Mutating an antibody Fv against a Treponema DUF3791 protein

The target was a DUF3791 domain-containing protein from Treponema: MNESMQITFMQLRIIRMFAQKMNNSISQAASLLYENGALNFIRQCFDSLHLEGDEGVYEDVERFLNAKGVTVNA

The starting Fv, numbered sequentially along each chain, was: VH: QVQLQQPGAELVKPGASVKVSCKASGYTITNDFMYWVKQRPGQGLEWIGRIYPDGGWINYNQKFKGKATLTVDKSSSTAYMQLSSLTSEDSAVYYCAIMILTPYIDYSYWGQGTSVTVSS VL: DIVMTQSQKFMSTSVGDRVSVTCKASQNVDNYVAWYQQKPGQSPKALIYSASNRVSGVPDRFTGSGSGTDFTLTISNVQSEDLAEYFCQQTDWSRNTFGAGTKLELK

This is the structural model for those sequences.
Amino acid sequence: MNESMQITFMQLRIIRMFAQKMNNSISQAASLLYENGALNFIRQCFDSLHLEGDEGVYEDVERFLNAKGVTVNA
Amino acid sequence: QVQLQQPGAELVKPGASVKVSCKASGYTITNDFMYWVKQRPGQGLEWIGRIYPDGGWINYNQKFKGKATLTVDKSSSTAYMQLSSLTSEDSAVYYCAIMILTPYIDYSYWGQGTSVTVSS
Amino acid sequence: DIVMTQSQKFMSTSVGDRVSVTCKASQNVDNYVAWYQQKPGQSPKALIYSASNRVSGVPDRFTGSGSGTDFTLTISNVQSEDLAEYFCQQTDWSRNTFGAGTKLELK
Repeated sequence: MNESMQITFMQLRIIRMFAQKMNNSISQAASLLYENGALNFIRQCFDSLHLEGDEGVYEDVERFLNAKGVTVNA
Repeated sequence: QVQLQQPGAELVKPGASVKVSCKASGYTITNDFMYWVKQRPGQGLEWIGRIYPDGGWINYNQKFKGKATLTVDKSSSTAYMQLSSLTSEDSAVYYCAIMILTPYIDYSYWGQGTSVTVSS
Repeated sequence: DIVMTQSQKFMSTSVGDRVSVTCKASQNVDNYVAWYQQKPGQSPKALIYSASNRVSGVPDRFTGSGSGTDFTLTISNVQSEDLAEYFCQQTDWSRNTFGAGTKLELK
């Protein structure tokens, strides 16, 4: 599996985790992450992020969003 | 060629603060993490924290919250770690690092380390 | 915190031997383990990430294995330049912890 596909799969897993924790649709979670630069953050930092499990990556994305002033509700 | 340049040594008094620099050359500090690691002889390695340069996002090891403060000056490509309220337990070698570990690229870059000595 | 235990502080070996450095996590960390080599007076060098993947430029005599709680770095055909200290690190849970290290010495 090439790196581009690995990045895409990580993005999709993280979108699903946000949808579940926020009780939102997949589409709503994807829009939130895309519009606030979180998907690009995952792409830019993939070499570091893939050293963590999905829960760790989720926390890093949550911190990224919080630093941009985006409120993420469960 | 990428290099992370740190001062070789810092001698400081107990109770004072020290700010250790880490200047990237041949590489602009960008959209990846800068990591800081502490090493005392016989104590191994401890992650202090990491900083994402854009936005100042920081992930501290809980052991070092309140002890270490991480910052980045992107215009000078320099990362900083400030240690406060120094004690003899803070005497150690401190490394900055860029940790990008892939099968395709050999670019795990570490500074040479800064030896911080807190006079007892 | 997750504790990474390297039960052997020192290991004796000879050039050409096969040696295995072990590391045990206090709880399941899946495959999120890295291994580092450090020679005296030098900064650490990453060897292995995600338990079994070699960092670019690392000789293939270095092999990482394991998952869950038990991890091993194996050095086949030990060379004199491999005499160093080796650390494991768990990278899961956004908090990184290192083992205390294992020094590889000549017999």

All structures, and every gain, loss or tie in binding, were computed rather than measured.

The first design carried heavy F33D/light S94P. Heavy Phe33 had rested against target Phe41, Cys45 and Ser48, and light Ser94 had hydrogen-bonded to target Glu59. Where these mutations were made, predicted affinity fell far below that of the parent, the best design so far. No reliable binding mode emerged, perhaps because a charge had entered a largely nonpolar patch while proline removed a hydrogen-bond donor.

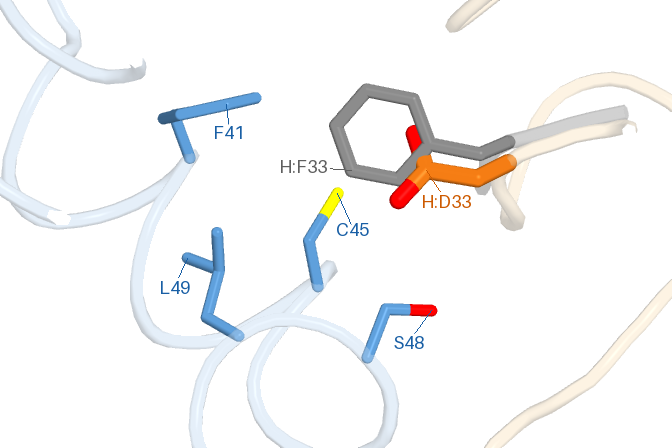
Heavy F33D is overlaid on the parent's pose near target Phe41, Cys45 and Ser48, with the old side chain gray, the new one orange and the target's residues blue. Each close-up shows one of several predicted models, with close polar atoms joined by dashes; the description keeps to bonds found in a majority of the models.

Next came heavy D32P/R50M. Heavy Asp32 had hydrogen-bonded to target Ser48, and heavy Arg50 had formed salt bridges with target Glu52 and Asp60. Once these mutations were in the sequence, computed affinity was lower. The new contacts were uncertain, but methionine could not replace those salt bridges, a likely cost.

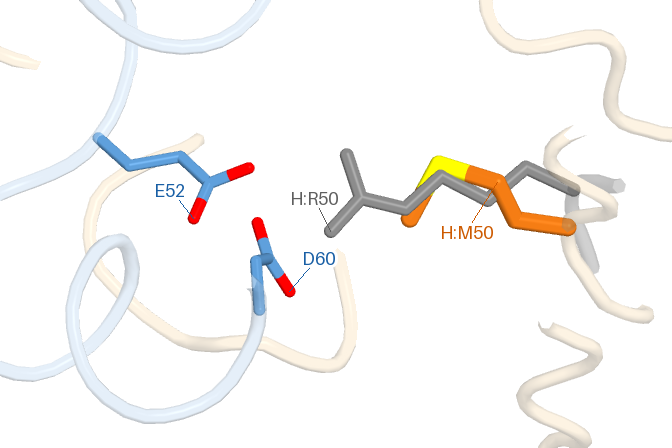
Heavy R50M is overlaid on the parent's pose near target Glu52 and Asp60.

Let's talk about heavy D32H/light T91Y. The old residues had hydrogen-bonded to target Ser48 and the backbone of target Leu51, respectively. The pair badly hurt predicted binding. The Fv found no convincing placement, possibly because tyrosine was too large to sit so near the target's backbone.

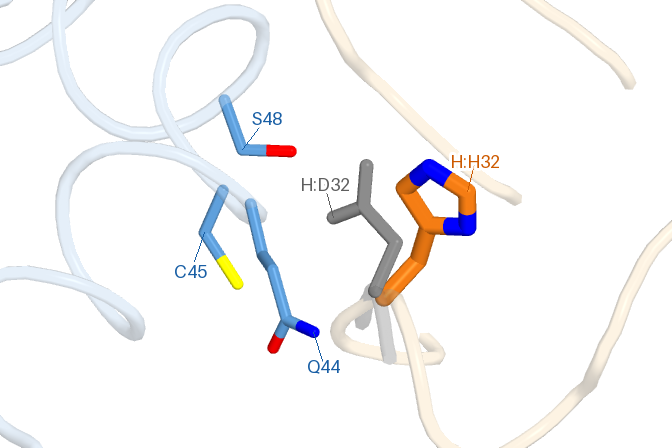
Heavy D32H is overlaid on the parent's pose near target Gln44, Cys45 and Ser48.

Heavy D32E/I100T altered the aspartate bonded to target Ser48 and a CDR-H3 isoleucine that had leaned on target Asp47. The computed verdict was a probable impairment. Glutamate kept the charge but lengthened the reach, and threonine offered less nonpolar surface, though the structure was too uncertain to show whether either mattered.

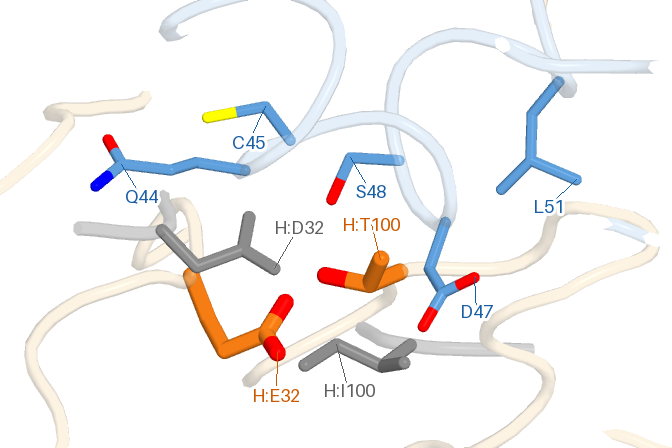
Heavy D32E/I100T is overlaid on the parent's pose near target Cys45, Asp47 and Ser48.

Heavy Y107F/light T91W replaced a tyrosine with no lasting target contact and the threonine bonded to the backbone of target Leu51. This variant showed poorer predicted binding. With no dependable structure, crowding by a large ring at light position 91 was again only a suspicion.

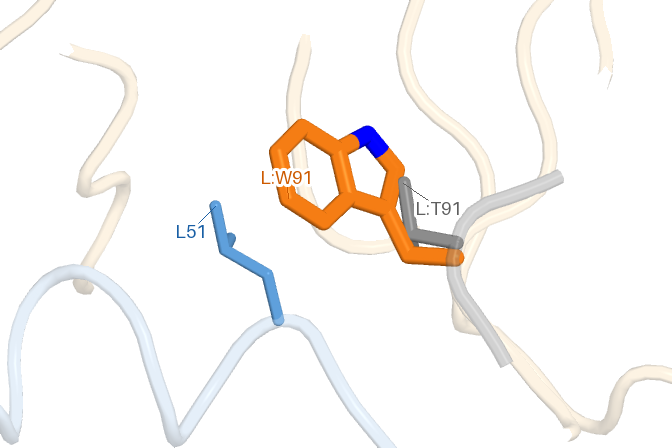
Light T91W is overlaid on the parent's pose near target Leu51.

Heavy F33H/light Y32N changed two aromatic residues. Heavy Phe33 had covered the helical patch around target Cys45, while light Tyr32, in CDR-L1, had lain across target Leu51, Glu52 and Gly53. Where both were replaced, modelled affinity dropped sharply. The complex could not be placed with confidence. Both replacements were smaller and more polar, so lost packing on either side was a plausible cause.

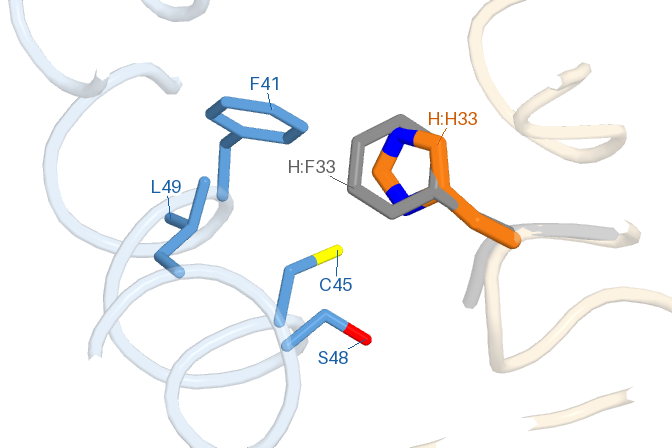
Heavy F33H is overlaid on the parent's pose near target Phe41, Cys45 and Ser48.

Then came heavy W57Y/I100K. Heavy Trp57, in CDR-H2, had sat against target Asp60 and Arg63, and heavy Ile100 against target Asp47. With these mutations in the sequence, predicted affinity was higher, and this design became the parent. Heavy Tyr57 still touched target Arg63 and now hydrogen-bonded to target Asp60. Heavy Lys100 stayed against target Asp47, and the neighbouring heavy Leu101 gained a backbone-to-backbone hydrogen bond with that aspartate. A positive side chain probably suited this acidic spot, although the credit could not be divided between the two mutations.

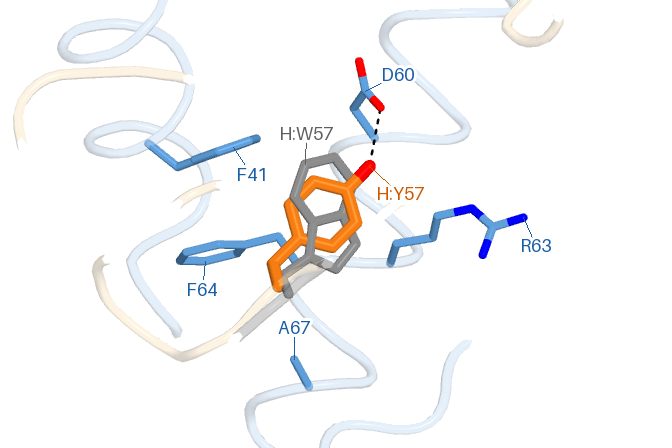
Heavy W57Y is shown with target Phe41, Asp60, Arg63 and Phe64.

Let's turn to heavy T102L/light S50A. In the new parent, heavy Thr102 had contacted target Phe46, Asp47 and His50, whereas light Ser50 had only grazed target His50 and Leu51. The pair left computed binding about the same, and the parent was kept. Heavy Leu102 touched only target Asp47, and light Ala50 had no consistent partner. Light Thr91 gained packing against target Leu51, but CDR-H3 lost two backbone hydrogen bonds and a contact with target Glu3. The contacts did not explain why those losses cost so little.

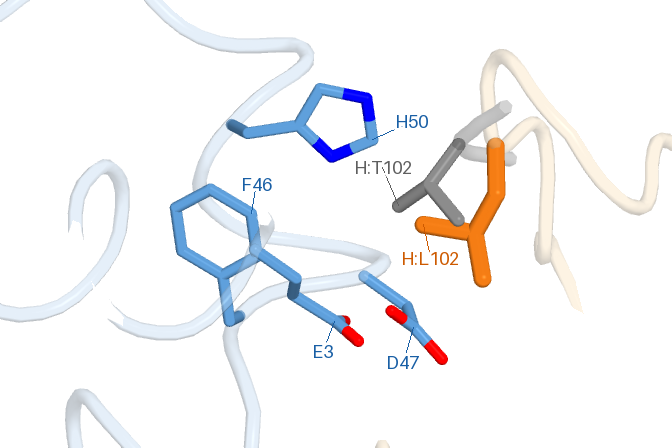
Heavy T102L is shown with target Glu3, Phe46, Asp47 and His50.

Heavy M99S/Y104N lay wholly within CDR-H3. The backbone of heavy Met99 had hydrogen-bonded to target Ser48, and heavy Tyr104 had rested on target Glu3. The prediction was a probable impairment. The Fv sat differently on the target, with heavy Ser99 making no regular contact and heavy Asn104 just brushing target Tyr34. The larger original side chains may have helped hold the loop in its binding shape.

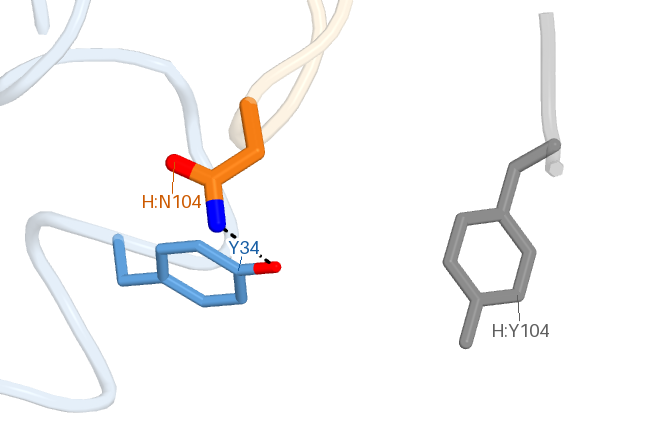
Heavy Y104N is shown near target Tyr34, with the parent laid onto the variant's pose.

Heavy Y52F/Y57W changed two CDR-H2 tyrosines. Heavy Tyr52 had nestled against target Phe41, Cys45 and Phe64 while hydrogen-bonding to target Gln44, and heavy Tyr57 had bonded to target Asp60 and touched target Arg63. The variant showed much poorer predicted binding. It gave no trustworthy structure. Both hydroxyls were gone, and the bulkier starting tryptophan was back, so lost hydrogen bonds or a poorer fit could have been responsible.

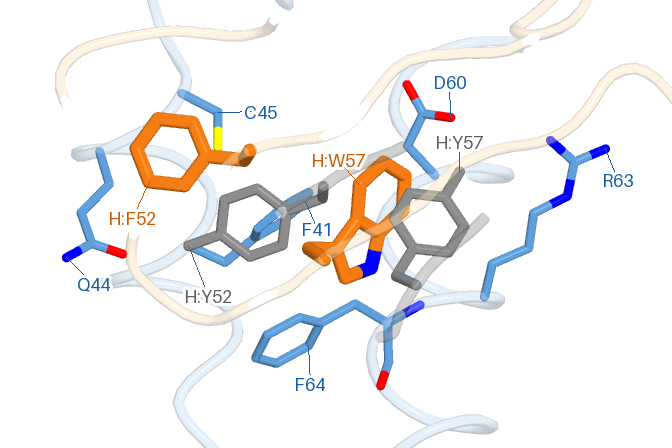
Heavy Y52F/Y57W is shown with target Phe41, Gln44, Cys45, Asp60, Arg63 and Phe64.

Heavy K100Y/light Y32L replaced the lysine beside target Asp47 and the tyrosine spanning target Leu51, Glu52 and Gly53. Where these mutations were made, expected affinity declined. The new contacts could not be established. Removing a positive charge next to an aspartate may have hurt, as may losing the flat ring at light position 32, which had now been replaced in two designs that lost ground.

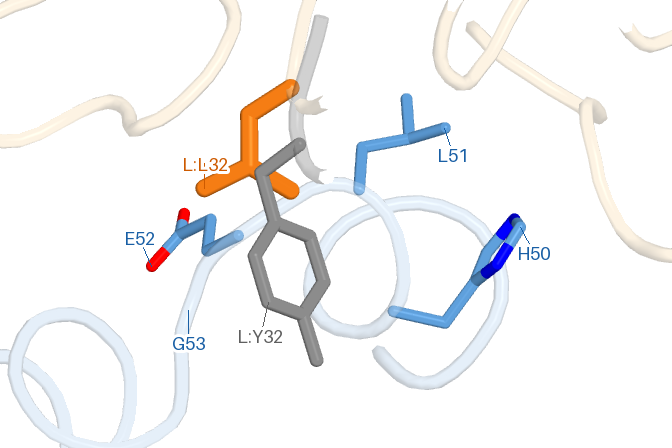
Light Y32L is shown with target His50, Leu51, Glu52 and Gly53.

The next design was heavy D32N/Y57F. Heavy Asp32 had touched target Cys45 and bonded to target Ser48, and heavy Tyr57 had engaged target Asp60 and Arg63. Once the pair was in the sequence, predicted affinity was essentially unchanged, so the parent stayed. Heavy Asn32 kept the bond to target Ser48. Heavy Phe57 gave up the bond to target Asp60 but lay against target Phe41, Arg63 and Phe64, and light Ser94 lost its bond to target Glu59. The added nonpolar contact may have compensated, which suggested that the hydroxyl at heavy position 57 was not essential.

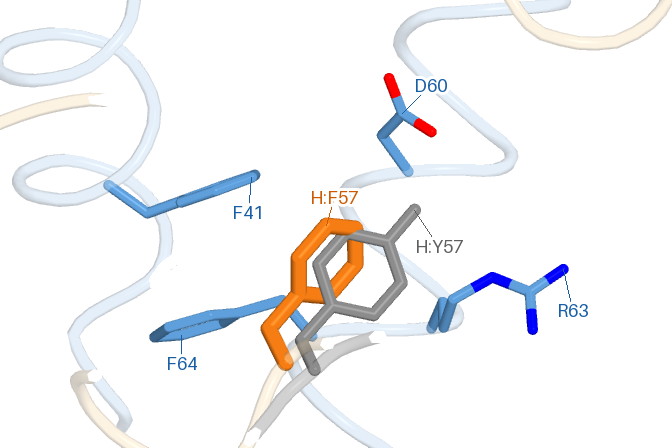
Heavy Y57F is shown with target Phe41, Asp60, Arg63 and Phe64.

Let's talk about heavy G55L/L101Y. Heavy Gly55, in CDR-H2, had scarcely reached target Ala67. Heavy Leu101 had rested on target Leu51, with its backbone bonded to target Asp47 and His50. The pair helped modelled binding and was carried forward. Heavy Leu55 now met target Phe41, and heavy Tyr101 kept the contacts with target His50 and Leu51, though not the bond to Asp47.

Elsewhere, heavy Tyr57 gained a hydrogen bond to target Arg63, light Asp92 gained one to the backbone of target Gly53, and light Trp93 settled against target Glu59. Heavy Asp32 let go of target Cys45 and Ser48, and heavy Phe33 left target Phe41. Covering that phenylalanine with leucine was a plausible source of the gain, but neither mutation was tried alone.

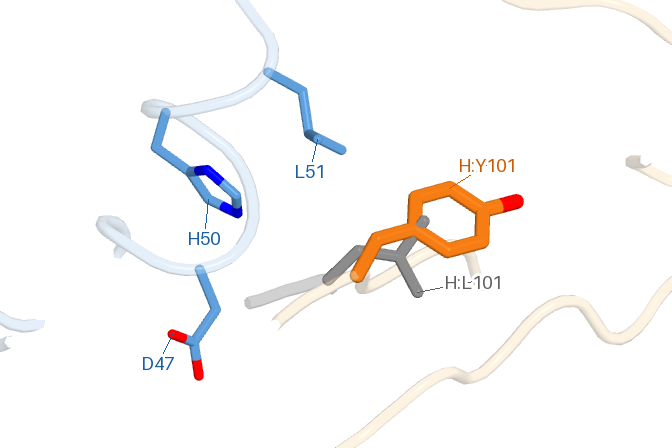
Heavy L101Y is shown with target Asp47, His50 and Leu51.

Heavy F33T/Y101S followed. In this parent, heavy Phe33 had lain on target Cys45 and Ser48, and heavy Tyr101 on target Leu51, with a backbone bond to target His50. The computed verdict was a probable impairment, and a large one. No clear binding mode remained. Two small polar side chains presumably could not cover the surfaces that the rings had buried.

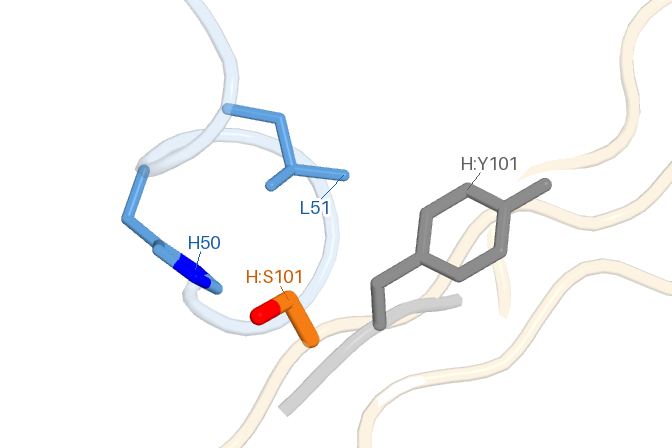
Heavy Y101S is shown with target His50 and Leu51.

Light T91S/D92Y changed two neighbours in CDR-L3. Light Thr91 had bonded to the backbone of target Leu51. Light Asp92 had bonded to the backbones of target Gly53 and Gly56, close to the like charge of target Glu55. This variant showed better predicted binding and became the parent. Light Ser91 kept its bond, while light Tyr92 lay against target Gly53 and retained a backbone bond to it. New hydrogen bonds joined heavy Asp54 to target Gln44, heavy Tyr57 to the backbone of target Asp60, and the light Ser94 backbone to target Glu59, although heavy Tyr57 lost its bond to target Arg63. Relief of the repulsion near target Glu55 probably contributed.

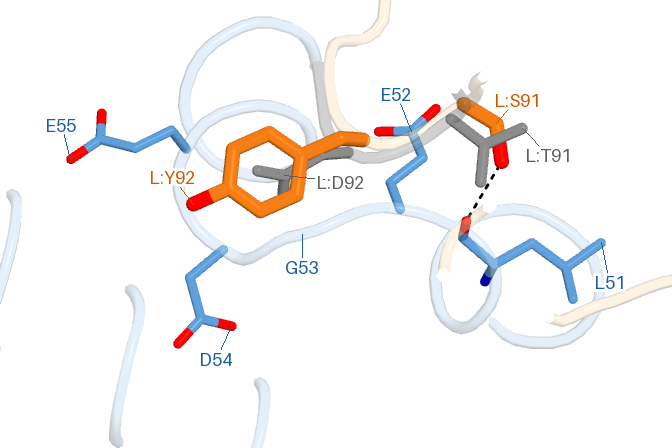
Light T91S/D92Y is shown with target Leu51, Glu52, Gly53 and Glu55.

Heavy D106T/light Y92N replaced a CDR-H3 aspartate with no persistent target contact and the tyrosine just placed against target Gly53. Once these mutations were in the sequence, computed affinity was higher, and both were kept. Heavy Thr106 likewise had no regular partner on the target. Light Asn92 made the same backbone bonds with target Gly53 and Gly56 that aspartate had, and heavy Tyr57 regained its bond to target Arg63. Asparagine seemed to offer aspartate's hydrogen bonding without its charge, though an indirect effect of heavy Thr106 could not be excluded.

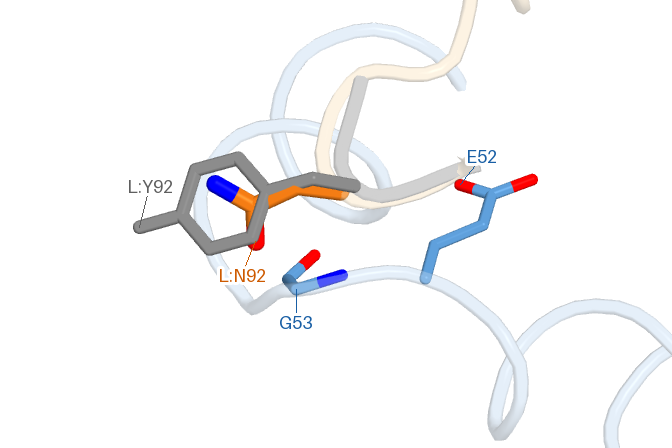
Light Y92N is shown with target Glu52 and Gly53.

That design was the best overall, with predicted binding far better than at the start. It carried heavy G55L/W57Y/I100K/L101Y/D106T and light T91S/D92N, and its sequence was: VH: QVQLQQPGAELVKPGASVKVSCKASGYTITNDFMYWVKQRPGQGLEWIGRIYPDLGYINYNQKFKGKATLTVDKSSSTAYMQLSSLTSEDSAVYYCAIMKYTPYITYSYWGQGTSVTVSS VL: DIVMTQSQKFMSTSVGDRVSVTCKASQNVDNYVAWYQQKPGQSPKALIYSASNRVSGVPDRFTGSGSGTDFTLTISNVQSEDLAEYFCQQSNWSRNTFGAGTKLELK

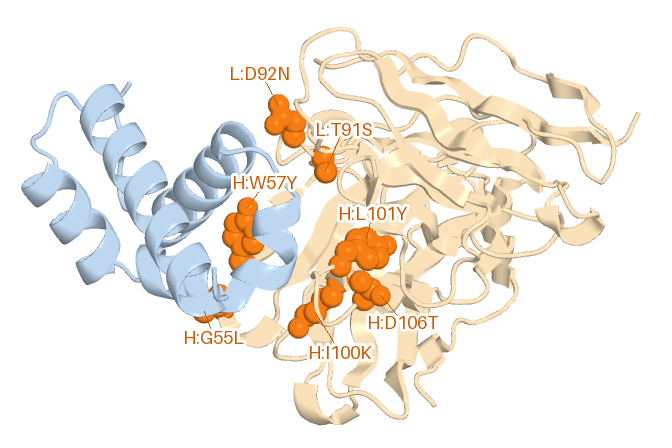
The final complex is shown with the target pale blue, the binder pale orange and the side chains that differ from the start as orange spheres.

So what did this target want from a binder? Over target Phe41 and Cys45, the predictions favored aromatic and nonpolar cover from heavy Phe33, Tyr52 and Leu55, with tyrosine or phenylalanine at heavy position 57 beside target Arg63. Around target Leu51, they favored rings at heavy position 101 and light position 32, and a small hydroxyl side chain at light position 91. Against the acidic surface, they favored heavy Arg50 opposite target Glu52 and Asp60, heavy Lys100, which ended in a salt bridge with target Asp47, and neutral hydrogen-bonding residues, light Asn92 and Ser94, near target Gly53 and Glu59.

They disfavored designs that put smaller or polar residues at heavy position 33, removed the ring at light position 32, placed a large ring at light position 91, shrank heavy Met99 and Tyr104, or gave up either positive charge. An acid near target Glu55 also seemed best avoided. Because every design changed two residues at once, each of these preferences remained an inference from paired mutations.